# Changing a minibinder against a Haloterrigena BFN domain protein

The target is a BFN domain-containing protein from Haloterrigena.

Target sequence: MQASIDAVRVAGTPEGPVPVVVLAVEDEDDVVPIFIGFNEATSIARGLEADDIGRPLTHDLLLDVMEELGSRIDHVVINEIEQREDGQGGTYIADLHVQTPRGETVIDARPSDSLALAARTNASIEVTEDVFTDGRDESEKFEQLEDIRNVSGDM

Starting binder sequence: SPLPYLRALLSEEELEAILARLTPEERRWFLAFINGEGFEPYDDLTEEEFEALVENVQRAFEENGMSSAMRSPFVEAMRAFYPRLLARRAARQ

The two are predicted to dock like this:
Amino acid sequence: MQASIDAVRVAGTPEGPVPVVVLAVEDEDDVVPIFIGFNEATSIARGLEADDIGRPLTHDLLLDVMEELGSRIDHVVINEIEQREDGQGGTYIADLHVQTPRGETVIDARPSDSLALAARTNASIEVTEDVFTDGRDESEKFEQLEDIRNVSGDM
Amino acid sequence: SPLPYLRALLSEEELEAILARLTPEERRWFLAFINGEGFEPYDDLTEEEFEALVENVQRAFEENGMSSAMRSPFVEAMRAFYPRLLARRAARQ
């Protein structure tokens, strides 16, 4: 299923913000929320702001190295793996599809890293039907949350 | 502006389903937590009661078919909160 990064938002706790990246899914009203670390959320949000690069982050460096080696990201697939047999659903993984001079390769990655790279390259994002079925939630819940760009200052 | 609290991540139906699996005391503590009601609601909460609360909240999410991704921010925030509760109690002595 085709997806896009709708927002990077935060909920408040006594310990600080809890970030979530919200994936919009094509032709669906529900979203896929992915809870991630604050540094990863900041990197995704910075990647969405194409004109404000600032100092290079790790994801900027990674893309520079990939380009120097003649490679590019083609697309990202957010997938689910079953981690336990207790029926609690799985952990999200990402399949990072990379075009290299020697052909296409697929790299297992964290969803946060793959989304940070996709945000910088406009690579297409897909979620599997299992990820949507198990991870879908009401968009209204996340519309109530603050955008991370409003609480982080300069990125 | 203050950030919206964890309560925003639950529908009324989801919240009622979770609360139905908690004791009356656990409901009060969980509601106070997700609404960000400070430290006073927890004045008598013991370590044993805290561990039971976290375990029962996690089980309530699981039994209502909520993914590990959806319950994780609640459980992690609760576990991060408890050391601060202890530090506050120590500071008042």

Every structure here is computed, and each verdict rests on a predicted interface rather than on a measured affinity.

## 1. What does L3R do to the starting design?

Prediction: L3R is neither a better nor a poorer predicted binder. In the binder's N-terminal loop, L3 rests against the target's G12, E146 and V151. Arginine only grazes target V10, P17 and E146, forming no salt bridge, and binder L9 loses touch with target L145. The looser fit carries no evident cost, and the starting design remains the running best.

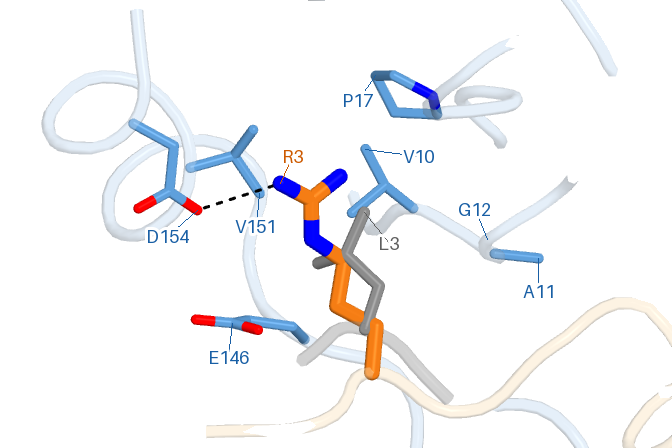
L3R near target V10, G12, P17, E146 and V151, with the old side chain in gray, the new one in orange and target residues in blue. Throughout, dashed lines are the polar contacts of just the one model drawn; the description keeps to bonds found in a majority of the models.

## 2. How does A8V fare?

Prediction: A8V is a better predicted binder and becomes the running best. Alanine and valine at this loop position both lightly brush the target's K141, Q144 and L145. Valine may cover a little more nonpolar surface or restrain the loop, but the contacts themselves do not explain the gain.

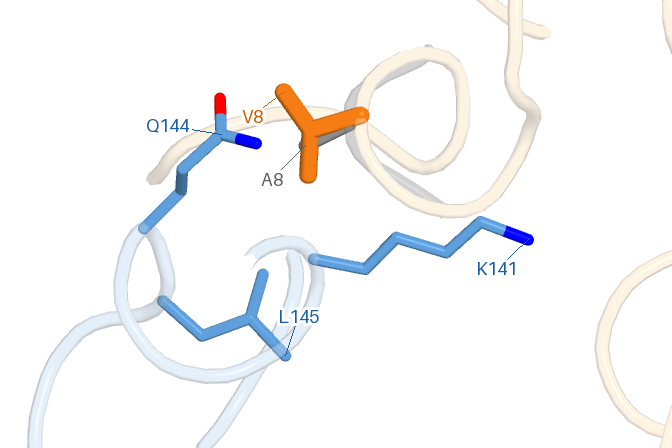
A8V beside target K141, Q144 and L145.

## 3. What happens with S68F?

Prediction: S68F is about level with the running best as a predicted binder, and is not kept. At the start of the binder's fourth helix, serine skims the target loop of Q88, G89 and G90. Phenylalanine settles against G90, but a lone glycine probably offers too little surface to reward a large ring.

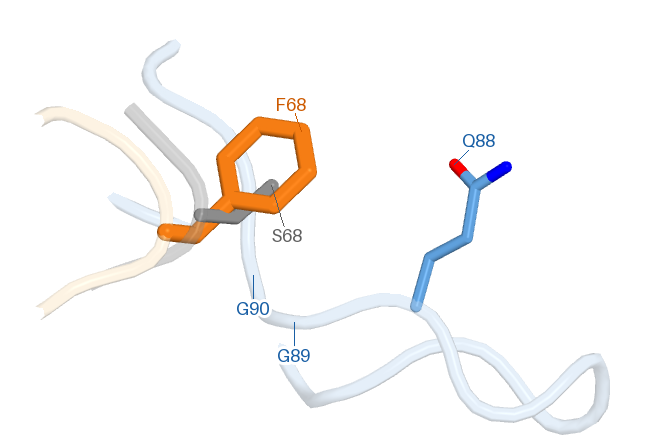
S68F with target Q88, G89 and G90.

## 4. Where does V8R leave the design?

Prediction: V8R makes a poorer predicted binder, so valine stays. Arginine still brushes the target's K141 and Q144 but no longer reaches L145. Elsewhere, binder M70 gains contact with target F142. A plausible reading is that a positive charge sits badly near K141, where a compact nonpolar side chain is comfortable.

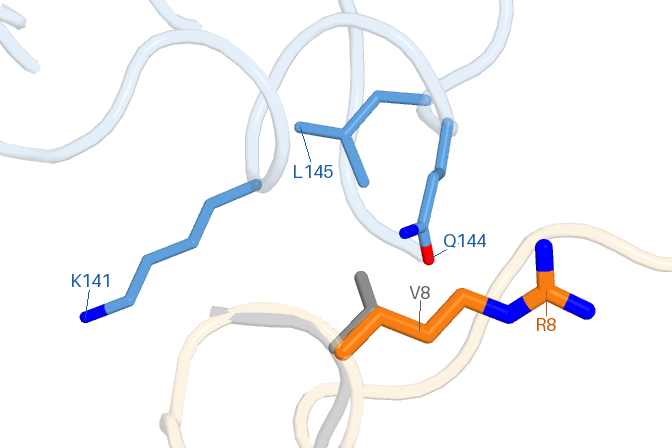
V8R beside target K141, Q144 and L145.

## 5. What is the effect of R71Q?

Prediction: With R71Q, the mutant is an equally good predicted binder, more or less, and the running best stands. In this model, R71 on the fourth helix has only glancing contact with target G87, Q88 and G89. Glutamine makes no lasting contact at all, which suggests the arginine contributes little.

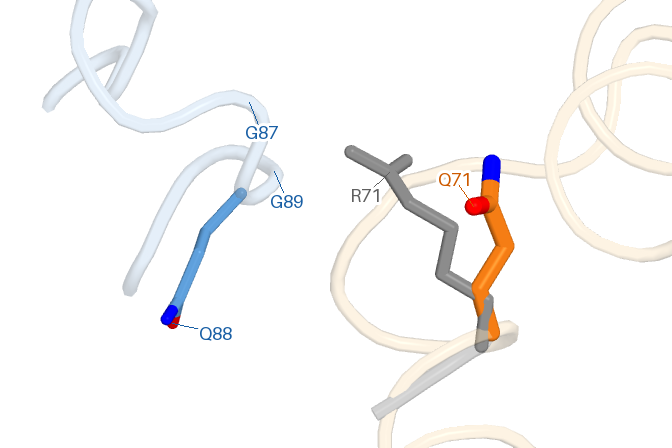
R71Q near target G87, Q88 and G89.

## 6. How does P73M compare?

Prediction: P73M is a far better predicted binder, and it joins A8V in the running best. Proline in the fourth helix touches the target's F35, while methionine reaches both F35 and V18. Binder Y5 also picks up target P14. The longer, flexible side chain probably fills out this hydrophobic patch on the target's strands, and removing a proline may also suit the helix.

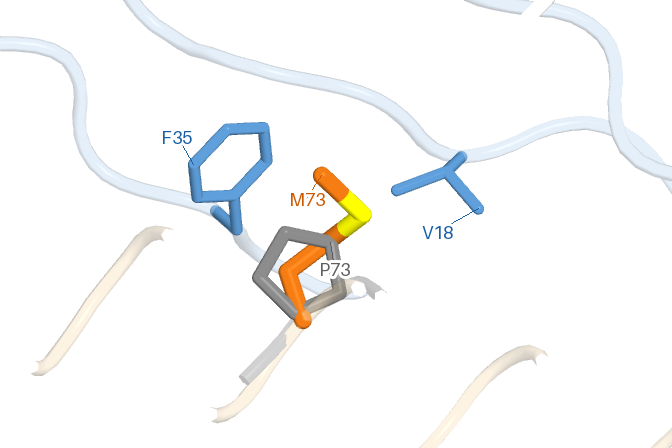
P73M with target V18 and F35.

## 7. What comes of L9M+M70Q+F81W?

Prediction: This mutant is a far poorer predicted binder and is dropped. M9 keeps leucine's contacts with target F35, F142 and L145, along with the backbone hydrogen bond to K141. W81 lies against target P14 as phenylalanine did, although binder Y5 loses that contact.

The sharpest difference is at binder position 70, where methionine's contact with target F35 and F142 gives way to a hydrogen bond from glutamine to D137. Leaving those rings less covered could be costly, but three simultaneous changes cannot establish the cause.

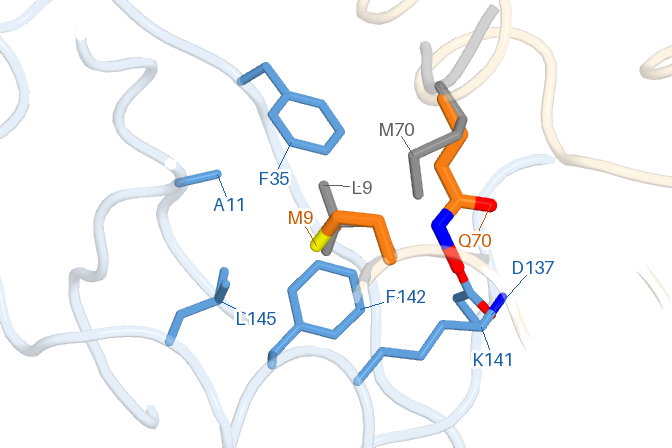
L9M and M70Q among target F35, D137, K141, F142 and L145.

## 8. What does P4V+S11T+R84H do?

Prediction: The result is a better predicted binder, and all three changes enter the running best. V4 preserves proline's backbone-to-backbone hydrogen bond with target G12 and its contact with L145. T11, like serine, only skims target E138 and K141. In the fourth helix, R84 hydrogen bonds to the backbone of target P14, whereas H84 bonds to E15. Both rest against E15.

Nearby, binder L9 gains contact with target K141, and binder F81 with E15. Binder L3 loses target A11 and E146, and binder Y5 loses P14. The gain belongs to the set, since no change is isolated.

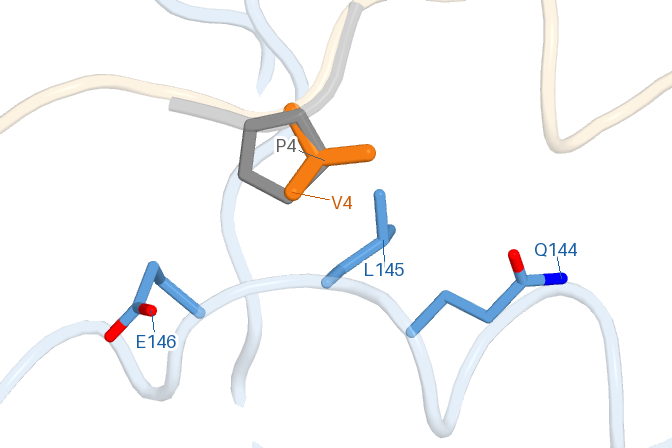
P4V beside target Q144, L145 and E146.

## 9. How does L9W+E62S+M73Y turn out?

Prediction: It is a far poorer predicted binder, and none of it is kept. The mutant cannot be placed reliably on the target, so only the old contacts are available. L9 sits against target K141 and F142, M73 covers V18 and F35, and E62 in the third helix just reaches Q88. Two bulky rings might crowd the hydrophobic patch, though the individual effects are unknown here.

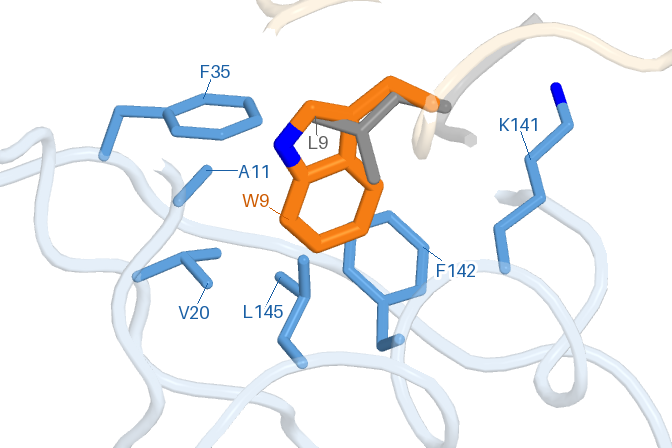
L9W near target F35, K141, F142 and L145, with the mutant laid onto the earlier design's pose.

## 10. What about H84Q?

Prediction: H84Q is much the same as a predicted binder, and histidine stays. Glutamine gives up the hydrogen bond and close contact with target E15, retaining only a light touch. Meanwhile, binder S68 gains a hydrogen bond to the backbone of target G90, and binder M70 loses F142. Either these shifts balance or the bond to E15 matters little.

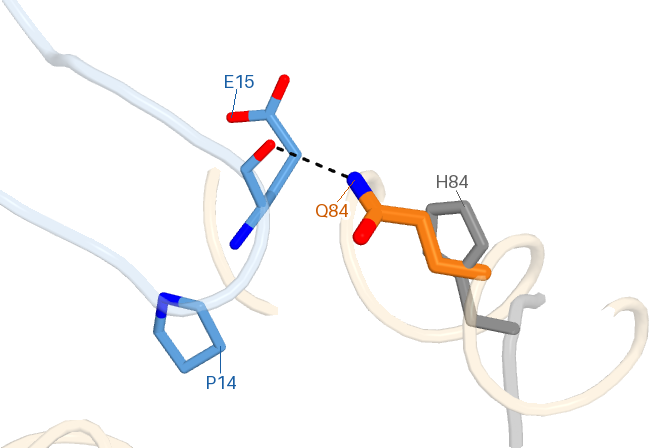
H84Q with target P14 and E15.

## 11. What does L9M do on its own?

Prediction: Alone, L9M yields a comparable predicted binder and is not adopted. Leucine contacts target K141 and F142, with a backbone hydrogen bond to K141. Methionine contacts F35 and F142 without that bond, and binder A69 gains target F35. Either aliphatic side chain appears to serve. This points toward M70Q or F81W as the trouble in mutant 7, although the background has since changed.

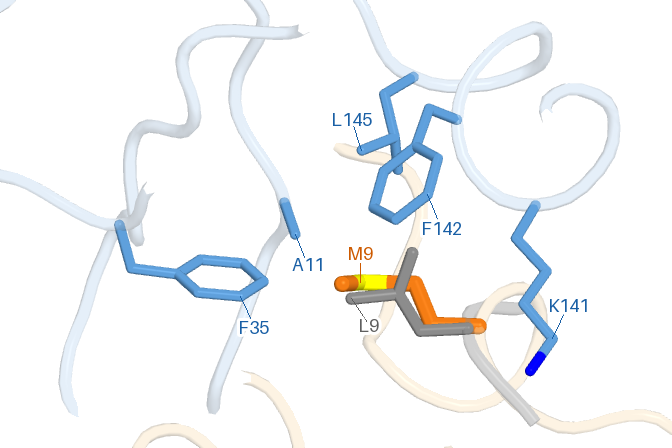
L9M among target F35, K141, F142 and L145.

## 12. And M73Y on its own?

Prediction: M73Y gives a poorer predicted binder, so methionine is retained. Tyrosine still covers target V18 and F35, and adds a hydrogen bond to the V18 backbone. Other contacts shift: binder L3 loses target V10 and V151, binder L9 gains L145, and binder F33 gains T13. Binder S67 trades its snug contact with target G135 for a hydrogen bond to that residue's backbone.

The rigid ring may force the binder to reseat itself where methionine can bend to fit. This change could account for part of the decline in mutant 9.

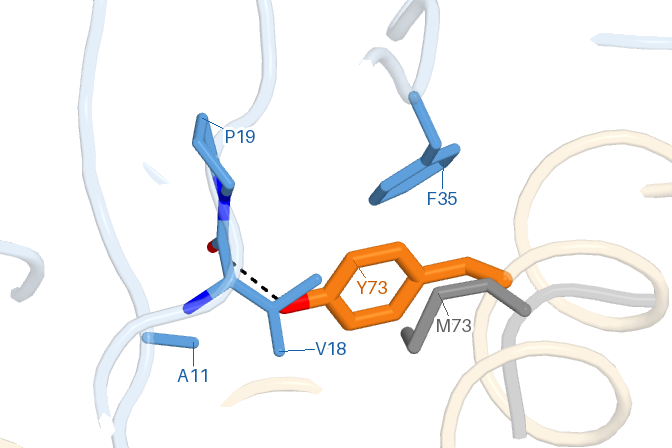
M73Y with target A11, V18, P19 and F35.

## 13. How does E62Y perform?

Prediction: E62Y leaves the design no better and no poorer as a predicted binder, and is set aside. Glutamate in the third helix hardly reaches target Q88, while tyrosine lies against both G87 and Q88. As with S68F, adding a ring along this glycine-rich target loop brings contact without evident benefit, perhaps because the loop is flexible.

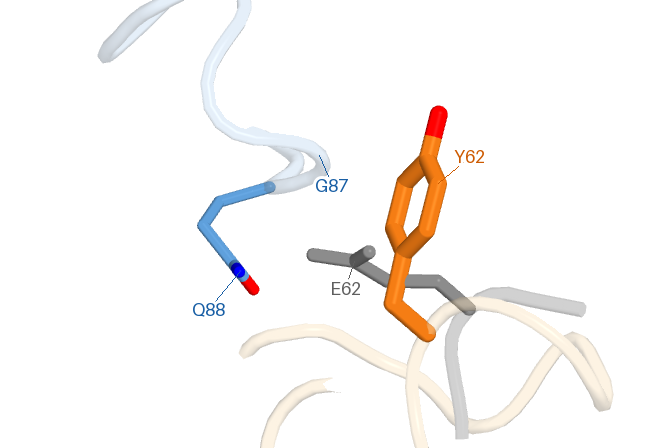
E62Y beside target G87 and Q88.

## 14. What follows from S1T?

Prediction: S1T is a similar predicted binder, and the running best is unchanged. The binder's first residue hydrogen bonds to target D154 through its backbone, which either side chain allows. Threonine adds contact with target E146, apparently worth little at the tip of the chain.

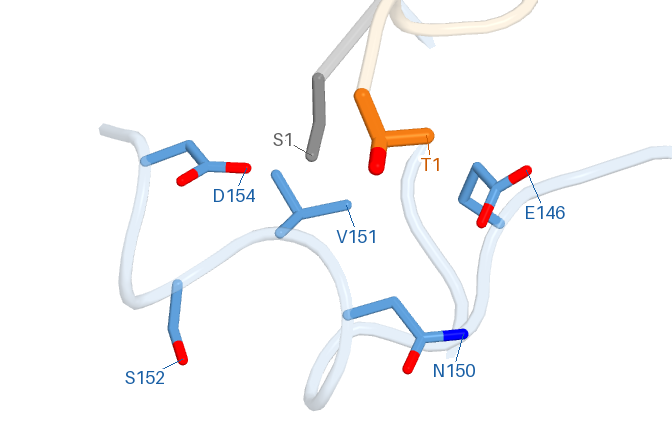
S1T near target E146, V151 and D154.

## 15. What is the outcome of L3E+G36S+A80I?

Prediction: Together they make a far poorer predicted binder, which is discarded. No trustworthy arrangement of the complex emerges. In the running best, L3 nestles among target V10, G12, P17 and V151, while G36 and A80 only graze P14 and E15, respectively. A negative charge in that nonpolar spot, on an acidic target, is a reasonable suspect. Arginine was tolerated there earlier, however, and the other two changes cannot be cleared.

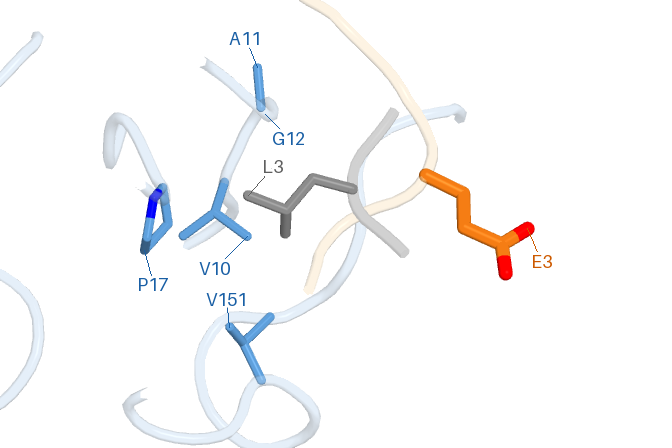
L3E among target V10, G12, P17 and V151.

## 16. How does L3W measure up?

Prediction: L3W is roughly on a par with the running best as a predicted binder, so leucine stays. Tryptophan keeps the contacts with target V10, G12, P17 and V151 and extends to M155. The site seems open enough to accept a large ring without rewarding it.

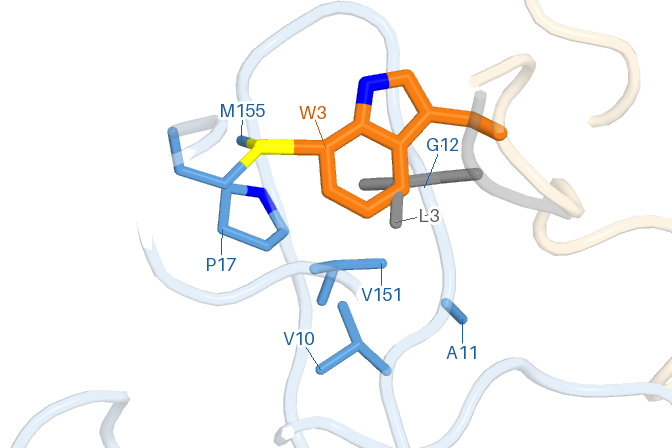
L3W among target V10, G12, P17, V151 and M155.

## 17. What happens with L3F+L6E+R71N?

Prediction: A far poorer predicted binder results, and the running best holds. The mutant's position on the target is too uncertain to read contacts from. Earlier mutants tolerated a ring at binder position 3 and an amide at 71, so suspicion falls on L6E. L6 leans on target T13 and shares a backbone hydrogen bond with G12. Glutamate might unsettle that pairing, but it is not tested alone.

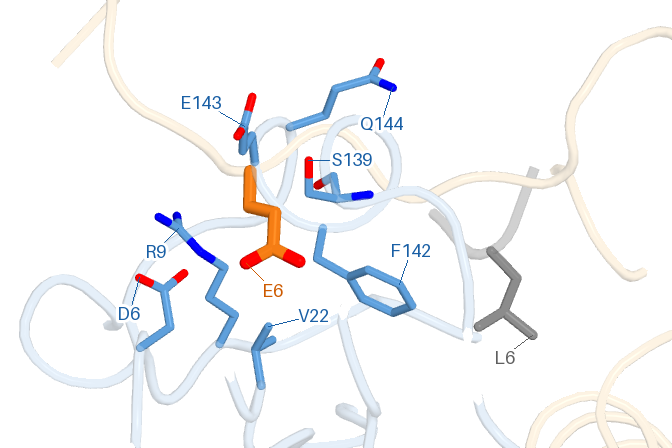
L6E with target D6, R9, V22, F142 and E143, in the mutant laid onto the earlier design's pose.

## 18. How does S1L+F33Q+H84N fare?

Prediction: This combination is a far poorer predicted binder and is not carried forward. It has no dependable modelled placement. Beforehand, S1 bonds through its backbone to target D154, F33 in the second helix rests on P14, and H84 bonds to E15. Positions 1 and 84 have each accepted another residue, so F33Q is a plausible cause, removing a ring that may also support the binder's fold. The changes remain unseparated.

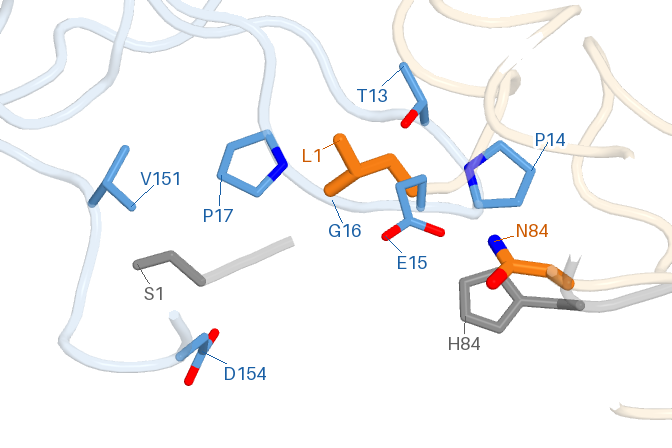
S1L and H84N near target P14, E15, V151 and D154, with the mutant laid onto the earlier design's pose.

## What does this target want from a binder?

The overall best is mutant 8, carrying P4V+A8V+S11T+P73M+R84H. It is a far better predicted binder than the starting design, and its interface is modelled with confidence.

Final binder sequence: SPLVYLRVLLTEEELEAILARLTPEERRWFLAFINGEGFEPYDDLTEEEFEALVENVQRAFEENGMSSAMRSMFVEAMRAFYPHLLARRAARQ

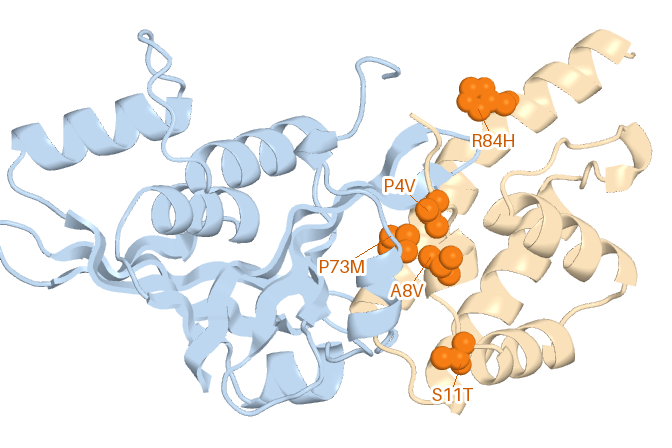
The final complex, with the target in pale blue, the binder in pale orange and side chains that differ from the start as orange spheres.

The predictions favor flexible hydrophobic side chains over the target's V18, F35 and F142. Methionine at binder position 73 gives the largest single gain and outperforms both proline and tyrosine. M70 and a leucine or methionine at position 9 complete that cover.

The favored designs also run the binder's N-terminal loop along the target's strand, with V4 and L6 making backbone hydrogen bonds to G12, and Y5 resting on G12 and T13. Binder position 8 does best with valine among the residues tried, while position 3 accepts leucine, tryptophan or arginine. Binder F33 and F81 flank target P14, and binder E14 forms a salt bridge with K141, though none of these is tested singly.

The clearest things to avoid are arginine at binder position 8 and tyrosine at 73. Polar replacements for L6, F33 or M70, and glutamate at position 3, also look risky, on evidence from combined changes only. Extra rings facing the target's G87 to G90 loop bring no predicted benefit.